# Editing an antibody Fv against a DUF3303 family protein

The surface this antibody covers, on a DUF3303 family protein from a Saprospiraceae bacterium, brings together the target's N-terminal strand, neighbouring strands and helices, and its C-terminal tail. Hydrophobic side chains lie there among lysines and glutamates.

Target sequence: MTFLVIEKFNKDKIKLLYQRLEKEGRLMPEGIEYISSWIDIDITTCYQIVKGANIGQIQEWLTRWAGFAEFEIIPVIDSATASKIVLSEESQELKFC

Starting Fv: VH: QVQLVQSGAEVKKPGSSVKVSCKASGGDLSLYAISWVRQAPGQGLEWMGSIDLREDSINYAQKFQGRVTITADESTSTAYMELSSLRSEDTAVYYCAREFILLFTHWGQGTLVTVSS VL: DIQMTQSPSSVSASVGDRVTITCRASQGVYKYVNWYQQKPGKAPKLLIYAASKLHSGVPSRFSGSGSGTDFTLTISSLQPEDFATYYCQQMYSPSTFGQGTKVEIK

Modelled complex:
């Protein structure tokens, strides 16, 4: 399953977060795959795409970063998949609407 | 309209294996996950595992790890669940369910598997 | 594994009664709880998802609430077609179901 993780940085710990990231990596448990991450221009929020088996696996990873940011986990699909679902006869089953 | 049609009832001996099929019609199997859930007579629902062709991933419940194998054939829009080393406790109705983002929205009719000596 | 414990195991009720079923998770599952209805010989039917959201086509007399560890399914005015067994399900981790609650005619 693919997840968007929204990370709102603790402003007092941004440098410490990046120092830990450089020294120790993302600290992902086995079974989580990093895909990409994007930071806003003001360096306050990270938007990270990862793969994992379930919400609880992602939450376990994020506990290793407790205090550095507040986290939101959103299950997502890619745009091509969403297009195929919306254009099919199955569209009324979609959660996104 | 999406339908999940499962293979017929089976009677098996202890120590053997069973393979249940689940054919999706009216939908694209590659857009969703298929989960397998069983229900022993007079008992509750028990999740066994899932296959997600979109994510190319397979997950098993810890209880069934090593005994269950879940596969799919995209060309026939069919998912399969194989349970090995059968015991009398494996007597149950086996359901396939289509999962979309944490929801089991469509269920097969169920397949009764009876394990008896 | 996260255990889901339903209460009560069964309830005897009359048409028009308010029925409340509870589900407790052995650890926090946030809002990732679904509710299903199952009639004898039939596959389960999705009623409620994300703890409180009504699935398409489900009557408004069904409602869900809760977060964390404690969850509730409520039927505000029981109808004849509502006599069934009800299951909660967590989707936070590898999925598990409650043991079920049978709603019977009094």
């Amino acid at each position: 399953m693919t997840f968007l993780v929204i990370e709102k940085f603790n402003k007092d710990k941004i440098k410490l977060l990046y120092q830990r990231l450089e020294k120790e990596g993302r600290l992902m448990p086995e079974g989580i795959e990093y895909i990409s991450s994007w930071i806003d221009i003001d360096i306050t929020t990270c938007y990270q795409i990862v793969k994992g088996a379930n919400i609880g696996q992602i939450q376990e990873w994020l506990t290793r970063w407790a205090g550095f940011a507040e986290f939101e986990i959103i299950p997502v699909i890619d745009s091509a998949t969403a297009s195929k679902i919306v254009l099919s006869e199955e569209s009324q089953e979609l959660k996104f609407c | 309209q999406v339908q999940l049609v499962q293979s017929g009832a089976e009677v098996k001996k202890p120590g053997s294996s069973v393979k249940v099929s689940c054919k999706a019609s009216g939908g694209d199997l590659s857009l969703y996950a298929i989960s397998w859930v069983r229900q022993a007579p007079g008992q509750g629902l028990e999740w066994m595992g899932s296959i997600d062709l979109r994510e190319d991933s397979i997950n098993y419940a810890q209880k069934f790890q090593g005994r269950v194998t879940i596969t799919a054939d995209e060309s026939t829009s069919t998912a399969y669940m194989e349970l090995s080393s059968l015991r009398s406790e494996d007597t149950a109705v086996y359901y396939c369910a289509r999962e979309f983002i944490l929801l089991f929205t469509h269920w097969g009719q169920g397949t009764l598997v009876t394990v008896s000596s | 594994d996260i255990q889901m414990t339903q209460s009560p195991s069964s309830v005897s009720a009359s048409v028009g009664d308010r029925v409340t079923i509870t589900c407790r998770a052995s650890q926090g599952v946030y809002k990732y709880v679904n509710w299903y209805q199952q009639k004898p010989g039939k596959a389960p039917k999705l009623l409620i998802y994300a703890a409180s959201k009504l699935h398409s086509g489900v009557p408004s007399r069904f409602s869900g609430s809760g977060s964390g560890t404690d969850f509730t399914l409520t039927i505000s005015s029981l109808q004849p077609e509502d006599f069934a067994t009800y299951y909660c399900q967590q989707m936070y981790s590898p999925s598990t179901f409650g043991q079920g609650t049978k709603v019977e005619i009094k």

Every structure and every statement about binding here comes from computation, not experiment. Residues are numbered sequentially along each chain, rather than by an antibody scheme. Each candidate is made from, and compared with, the best design so far, called the parent sequence.

## VH I58T and I101R, VL S93G and P94Y

What happens when four edits across CDR-H2, CDR-H3 and CDR-L3 arrive together?

Result: Predicted binding is stronger, and this candidate becomes the parent sequence. VH Ile101 rested against target Pro75, whereas arginine lies against Phe96. VL Tyr94 packs against target Ala53, where proline only grazed Asn54. The other two edits change little in their contacts, and VH Phe100 loses target Ile77. The new packing may help, but no single edit can take the credit.

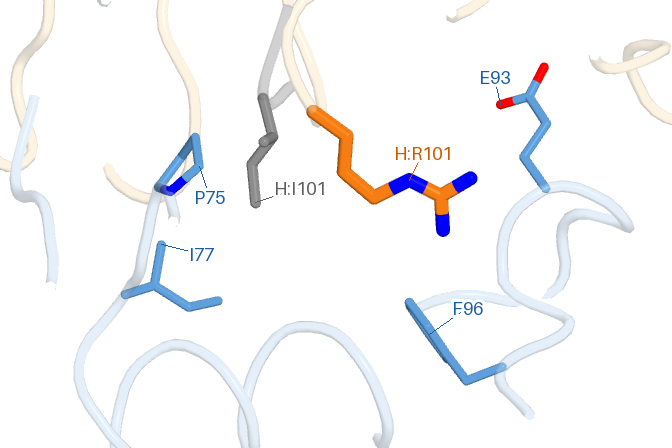
VH I101R near target Pro75, Ile77, Glu93 and Phe96, with the old side chain gray, the new one orange and target residues blue. Only one of the repeated predictions is pictured each time, with dashes for its possible hydrogen bonds; only those that persist from model to model count as bonds in the text.

## VH L31Y, R98Y, L102Y and T105H

How do CDR-H1 and CDR-H3 respond to three tyrosines and a histidine?

Result: Predicted binding is far weaker, so the parent sequence stays. In the parent, VH Leu31 meets target Lys84 and Ile85, VH Arg98 pairs with target Glu89, and VH Leu102 covers target Met1. VH Thr105 has no steady partner. The candidate cannot be placed reliably on the target, so crowding and a lost charge pair are only possible explanations.

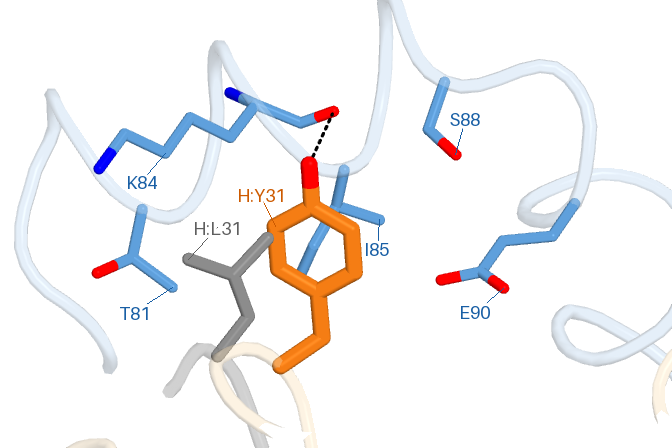
VH L31Y with target Thr81, Lys84, Ile85, Ser88 and Glu90.

## VH L31F and VL Y92M

What if CDR-H1 gains an aromatic ring while CDR-L3 gives one up?

Result: The candidate is dropped, with much weaker predicted binding. Parental VH Leu31 lies against target Lys84 and Ile85. VL Tyr92 makes backbone hydrogen bonds with target Ile55 and Gly56, and packs against both and Gln59. No dependable arrangement emerges after the edits, leaving their separate effects unclear.

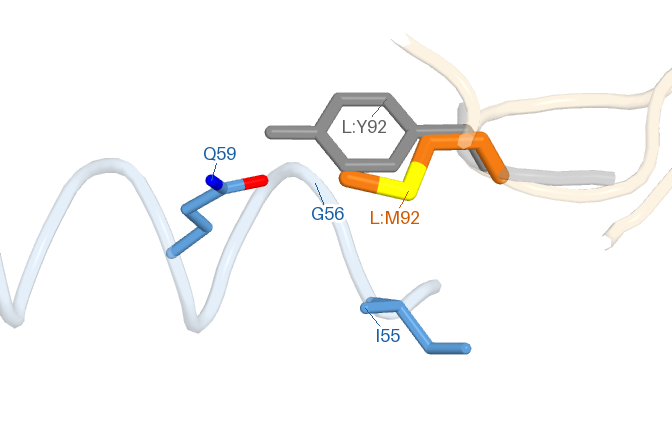
VL Y92M with target Ile55, Gly56 and Gln59.

## VL H55N

Does it matter whether this CDR-L2 position holds histidine or asparagine?

Result: Predicted binding is about the same, and the edit is not kept. VL His55 only brushes target Glu93, and asparagine makes no lasting contact. That marginal touch seems to contribute little.

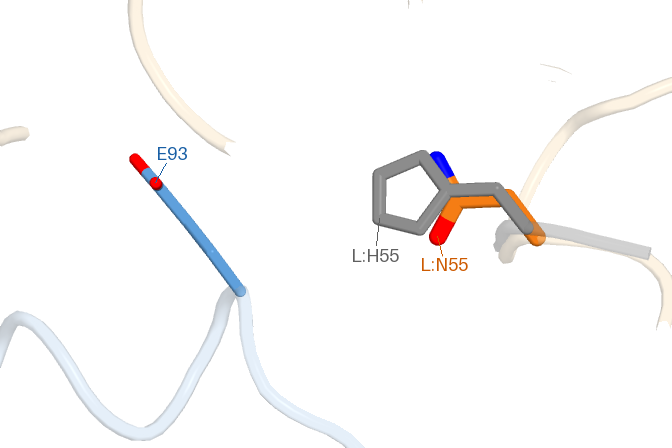
VL H55N beside target Glu93.

## VH F100A and VL Y92M

What follows when both CDR3 loops exchange a ring for a nonaromatic side chain?

Result: Far weaker predicted binding leaves the parent sequence in place. VH Phe100 sits among target Ile85, Leu94 and Phe96, a hydrophobic patch that alanine is probably too small to fill. Yet the candidate's placement is uncertain, and VL Tyr92 is also removed from beside target Ile55 and Gly56. Either edit, or both, could be responsible.

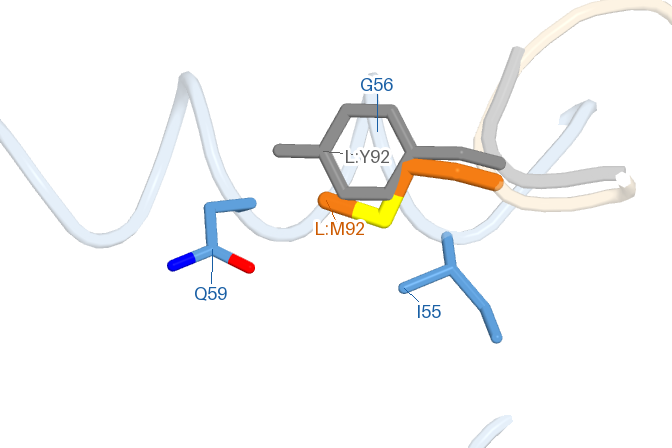
VL Y92M alongside target Ile55, Gly56 and Gln59.

## VH L103S

What does a small polar serine do in place of this CDR-H3 leucine?

Result: It makes predicted binding stronger and joins the parent sequence. Neither residue touches the target steadily, and VH Arg101 loses its packing against target Phe96. The contacts do not explain the gain, though an effect on loop shape is conceivable.

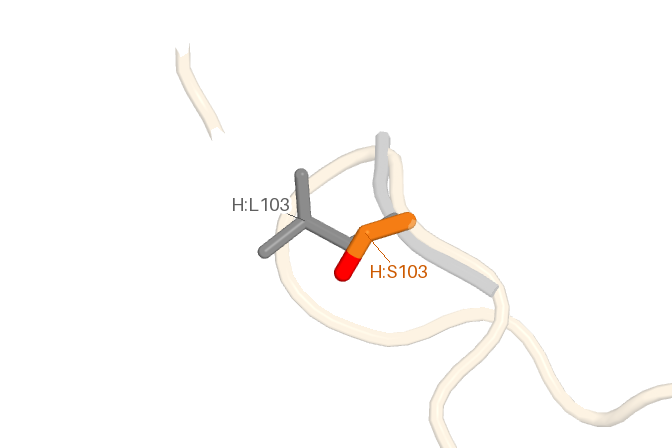
VH L103S, with no target residue near enough to draw.

## VH L31I and Y32K, VL K53R and S56I

How does the Fv fare with two edits each in CDR-H1 and CDR-L2?

Result: Predicted binding is weaker, and none is kept. VH Lys32 forms a salt bridge with target Glu90, replacing tyrosine's hydrogen bond to it and its packing against Ile85 and Glu90. Both new isoleucines retain their predecessors' partners, while VL Arg53 just reaches target Cys97. Elsewhere, hydrogen bonds appear, but VH Glu55 loses its salt bridge with target Lys51. The losses may outweigh the additions.

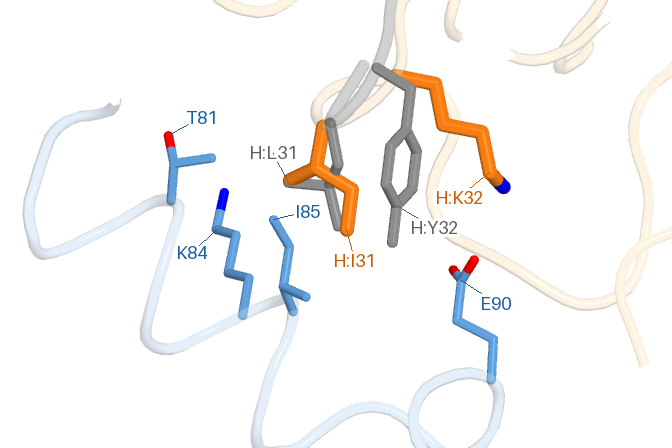
VH L31I and Y32K with target Thr81, Lys84, Ile85 and Glu90.

## VH L31F and F100L

What if a CDR-H1 leucine and a CDR-H3 phenylalanine trade places?

Result: The exchange gives weaker predicted binding and is set aside. VH Phe31 meets target Thr81 and Lys84 instead of Lys84 and Ile85. VH Leu100 keeps target Leu94 but also lets go of Ile85. Uncovering that hydrophobic side chain plausibly costs more than a new hydrogen bond from VH Arg54 to target Thr81 returns.

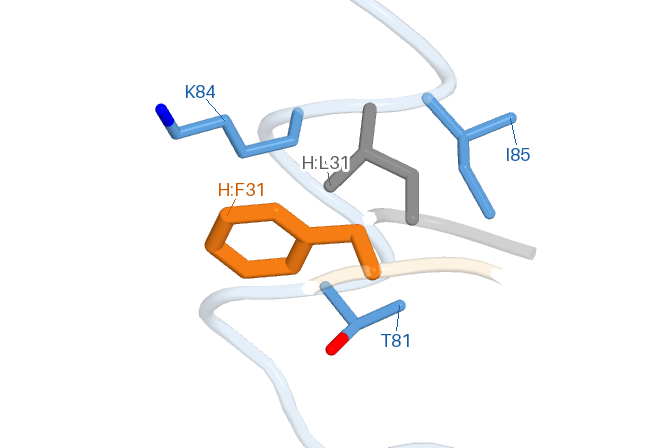
VH L31F with target Thr81, Lys84 and Ile85.

## VH E55Q

How does a neutral amide compare with an acid of similar size in CDR-H2?

Result: Predicted binding is weaker, so glutamate stays. VH Gln55 still contacts target Met1 and hydrogen-bonds to Thr2, and even adds a bond to the Met1 backbone. With target Lys51, however, a salt bridge becomes simple packing. This lone edit suggests that the negative charge matters.

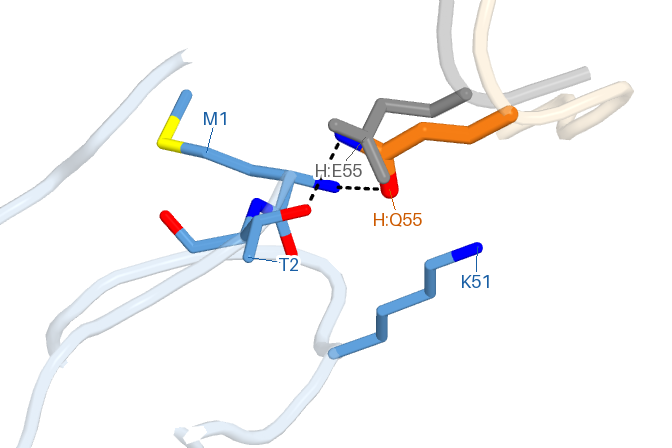
VH E55Q with target Met1, Thr2 and Lys51.

## VH N59V

What comes of a hydrophobic valine further along CDR-H2?

Result: Predicted binding hardly moves, and the parent sequence stands. Valine packs against target Ala53, which VH Asn59 only skimmed. So small an addition apparently makes little difference.

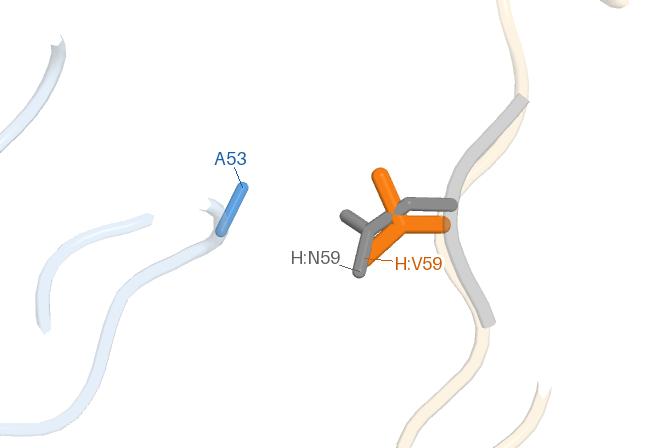
VH N59V beside target Ala53.

## VL Y30F

What does removing a tyrosine's hydroxyl do in CDR-L1?

Result: Predicted binding is essentially unchanged, and the edit is left behind. Either ring makes only glancing contact with target Gln59, which fits a minor role for the hydroxyl. VH Tyr32 also loses its hydrogen bond to target Glu90, without an evident net cost.

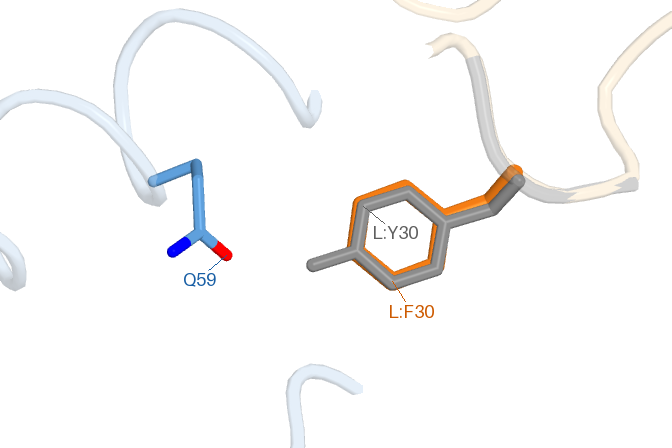
VL Y30F beside target Gln59.

## VL Y49E and Y92F

What if a framework tyrosine becomes glutamate and a CDR-L3 tyrosine becomes phenylalanine?

Result: The candidate is about level in predicted binding, so the parent sequence continues. VL position 49 has no steady partner either way. VL Phe92 preserves the backbone hydrogen bonds and packing with target Ile55 and Gly56, and also reaches Gln59. The hydroxyl appears dispensable here.

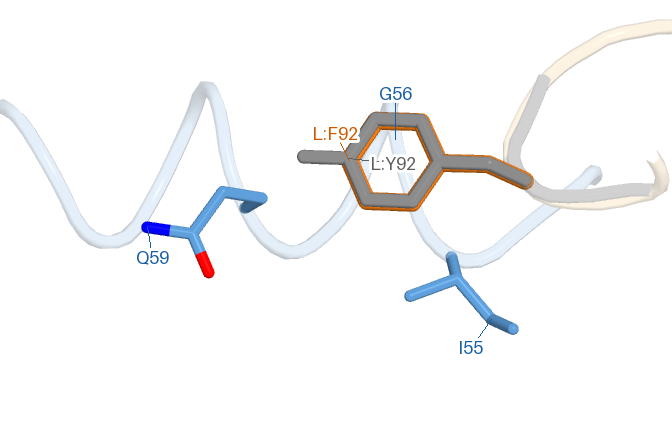
VL Y92F with target Ile55, Gly56 and Gln59.

## VH Y32R, R54K and R98H, VL Y49F

What is the effect of rearranging positive charges across the VH loops, alongside a VL framework edit?

Result: Predicted binding comes out weaker, and the edits are discarded. VH Arg32 gains a salt bridge to target Glu90 but lacks tyrosine's packing against Ile85, while VH His98 loses arginine's bridge to Glu90. VH Lys54 pairs with target Asp78, where arginine merely grazed Ile77 and Thr81. VL position 49 remains without a partner. New charge pairs apparently need not repay the contacts they replace.

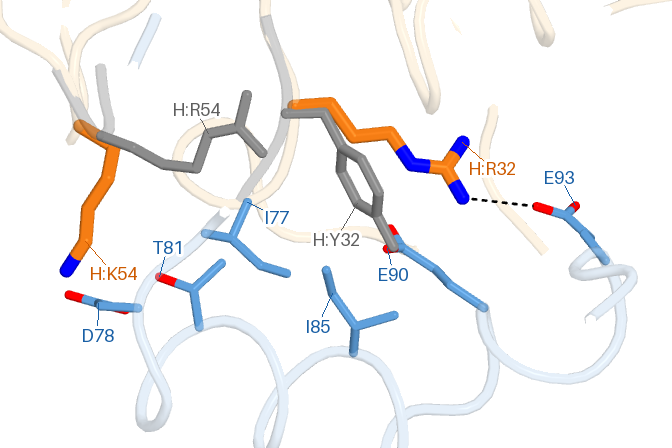
VH Y32R and R54K with target Ile77, Asp78, Thr81, Ile85, Glu90 and Glu93.

## VH R98T

How does threonine serve at the base of CDR-H3?

Result: With this edit alone, predicted binding is weaker, and arginine is retained. VH Arg98 forms a salt bridge with target Glu90, whereas short, neutral threonine finds no stable contact. Reach and positive charge both seem useful here.

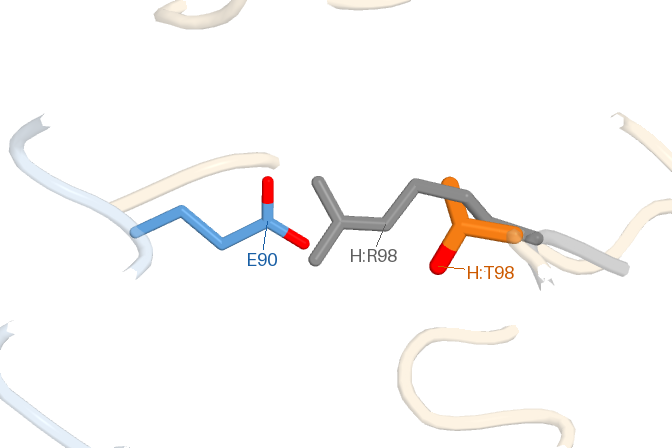
VH R98T beside target Glu90.

## VH L31Y and E55W, VL S56R and Y92H

What happens when three loops take larger side chains and CDR-L3 takes histidine?

Result: Predicted binding is much weaker, and the parent sequence holds. VH Tyr31 trades target Ile85 for Thr81. VH Trp55 lies against target Lys51 but forfeits the salt bridge and the contacts with Met1 and Thr2. VL Arg56 extends from target Glu93 to Gln92 and Phe96. VL His92 keeps its backbone bonds and hydrogen-bonds to target Gln59, but stops packing against Gly56. The VH losses echo earlier candidates, although their share cannot be separated.

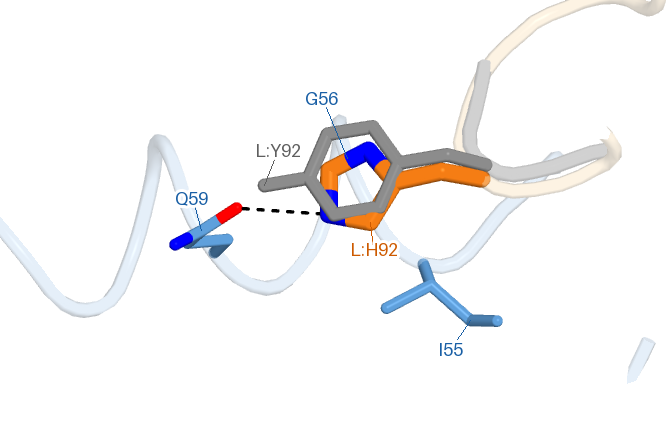
VL Y92H with target Ile55, Gly56 and Gln59.

## VH G27N and VL Y30S

What do small polar residues bring to the two CDR1 loops?

Result: Predicted binding is stronger, and both edits are carried forward. VH Gly27 only brushed target Glu90, as VL Tyr30 did target Gln59, and neither replacement has a steady contact. VL Ser56 gains a hydrogen bond to the backbone of target Glu93, while VH Asp28 approaches target Glu90, a potentially repulsive pairing. These mixed changes do not clearly explain the gain.

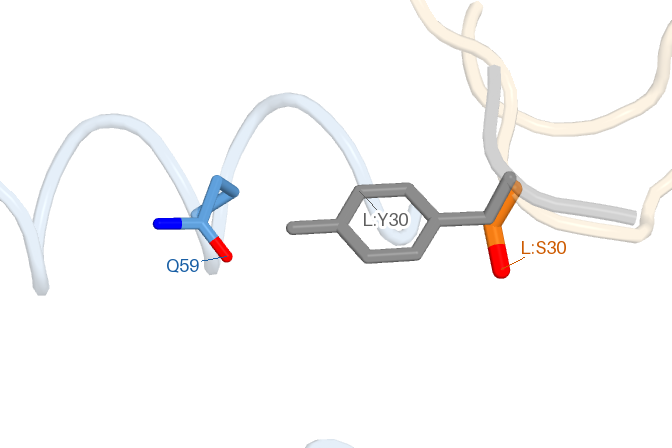
VL Y30S beside target Gln59.

## The resulting Fv

The best design overall is: VH: QVQLVQSGAEVKKPGSSVKVSCKASGNDLSLYAISWVRQAPGQGLEWMGSIDLREDSTNYAQKFQGRVTITADESTSTAYMELSSLRSEDTAVYYCAREFRLSFTHWGQGTLVTVSS VL: DIQMTQSPSSVSASVGDRVTITCRASQGVSKYVNWYQQKPGKAPKLLIYAASKLHSGVPSRFSGSGSGTDFTLTISSLQPEDFATYYCQQMYGYSTFGQGTKVEIK

It carries VH G27N, I58T, I101R and L103S with VL Y30S, S93G and P94Y. Its predicted binding is far stronger than that of the starting Fv, and its interface is modelled with moderate confidence.

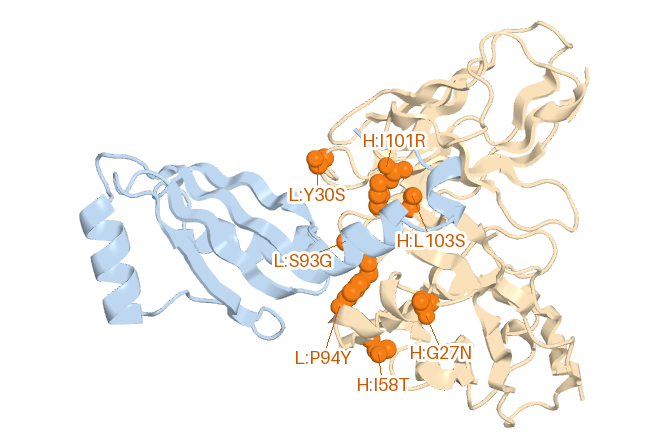
The whole final complex, with the target pale blue, the binder pale orange and side chains that differ from the start as orange spheres.

## What does this target want from a binder?

The predictions favor two charge pairs, each supported by a single edit: glutamate at VH 55 facing target Lys51, and arginine at VH 98 facing target Glu90.

They also favor hydrophobic cover around target Lys84, Ile85 and Leu94, supplied by VH Leu31, Tyr32 and Phe100, although that evidence comes from combined edits. At VL 92, tyrosine or phenylalanine suits the backbone pairing with target Ile55 and Gly56. In the final model, VH Leu102 covers target Met1 and Pro75, VL Tyr32 meets target Ile55, and VL Tyr94 meets target Ala53. VH Arg101 and VL Ser56 hydrogen-bond to the target backbone at Lys95 and Glu93, respectively.

Away from direct contact, the predictions favor serine at VH 103, and VH Asn27 together with VL Ser30. They argue against removing either charge pair, and disfavor the combinations containing a ring at VH 31, a positive charge at VH 32, a smaller residue at VH 100 or methionine at VL 92. Judge any added contact by what it displaces.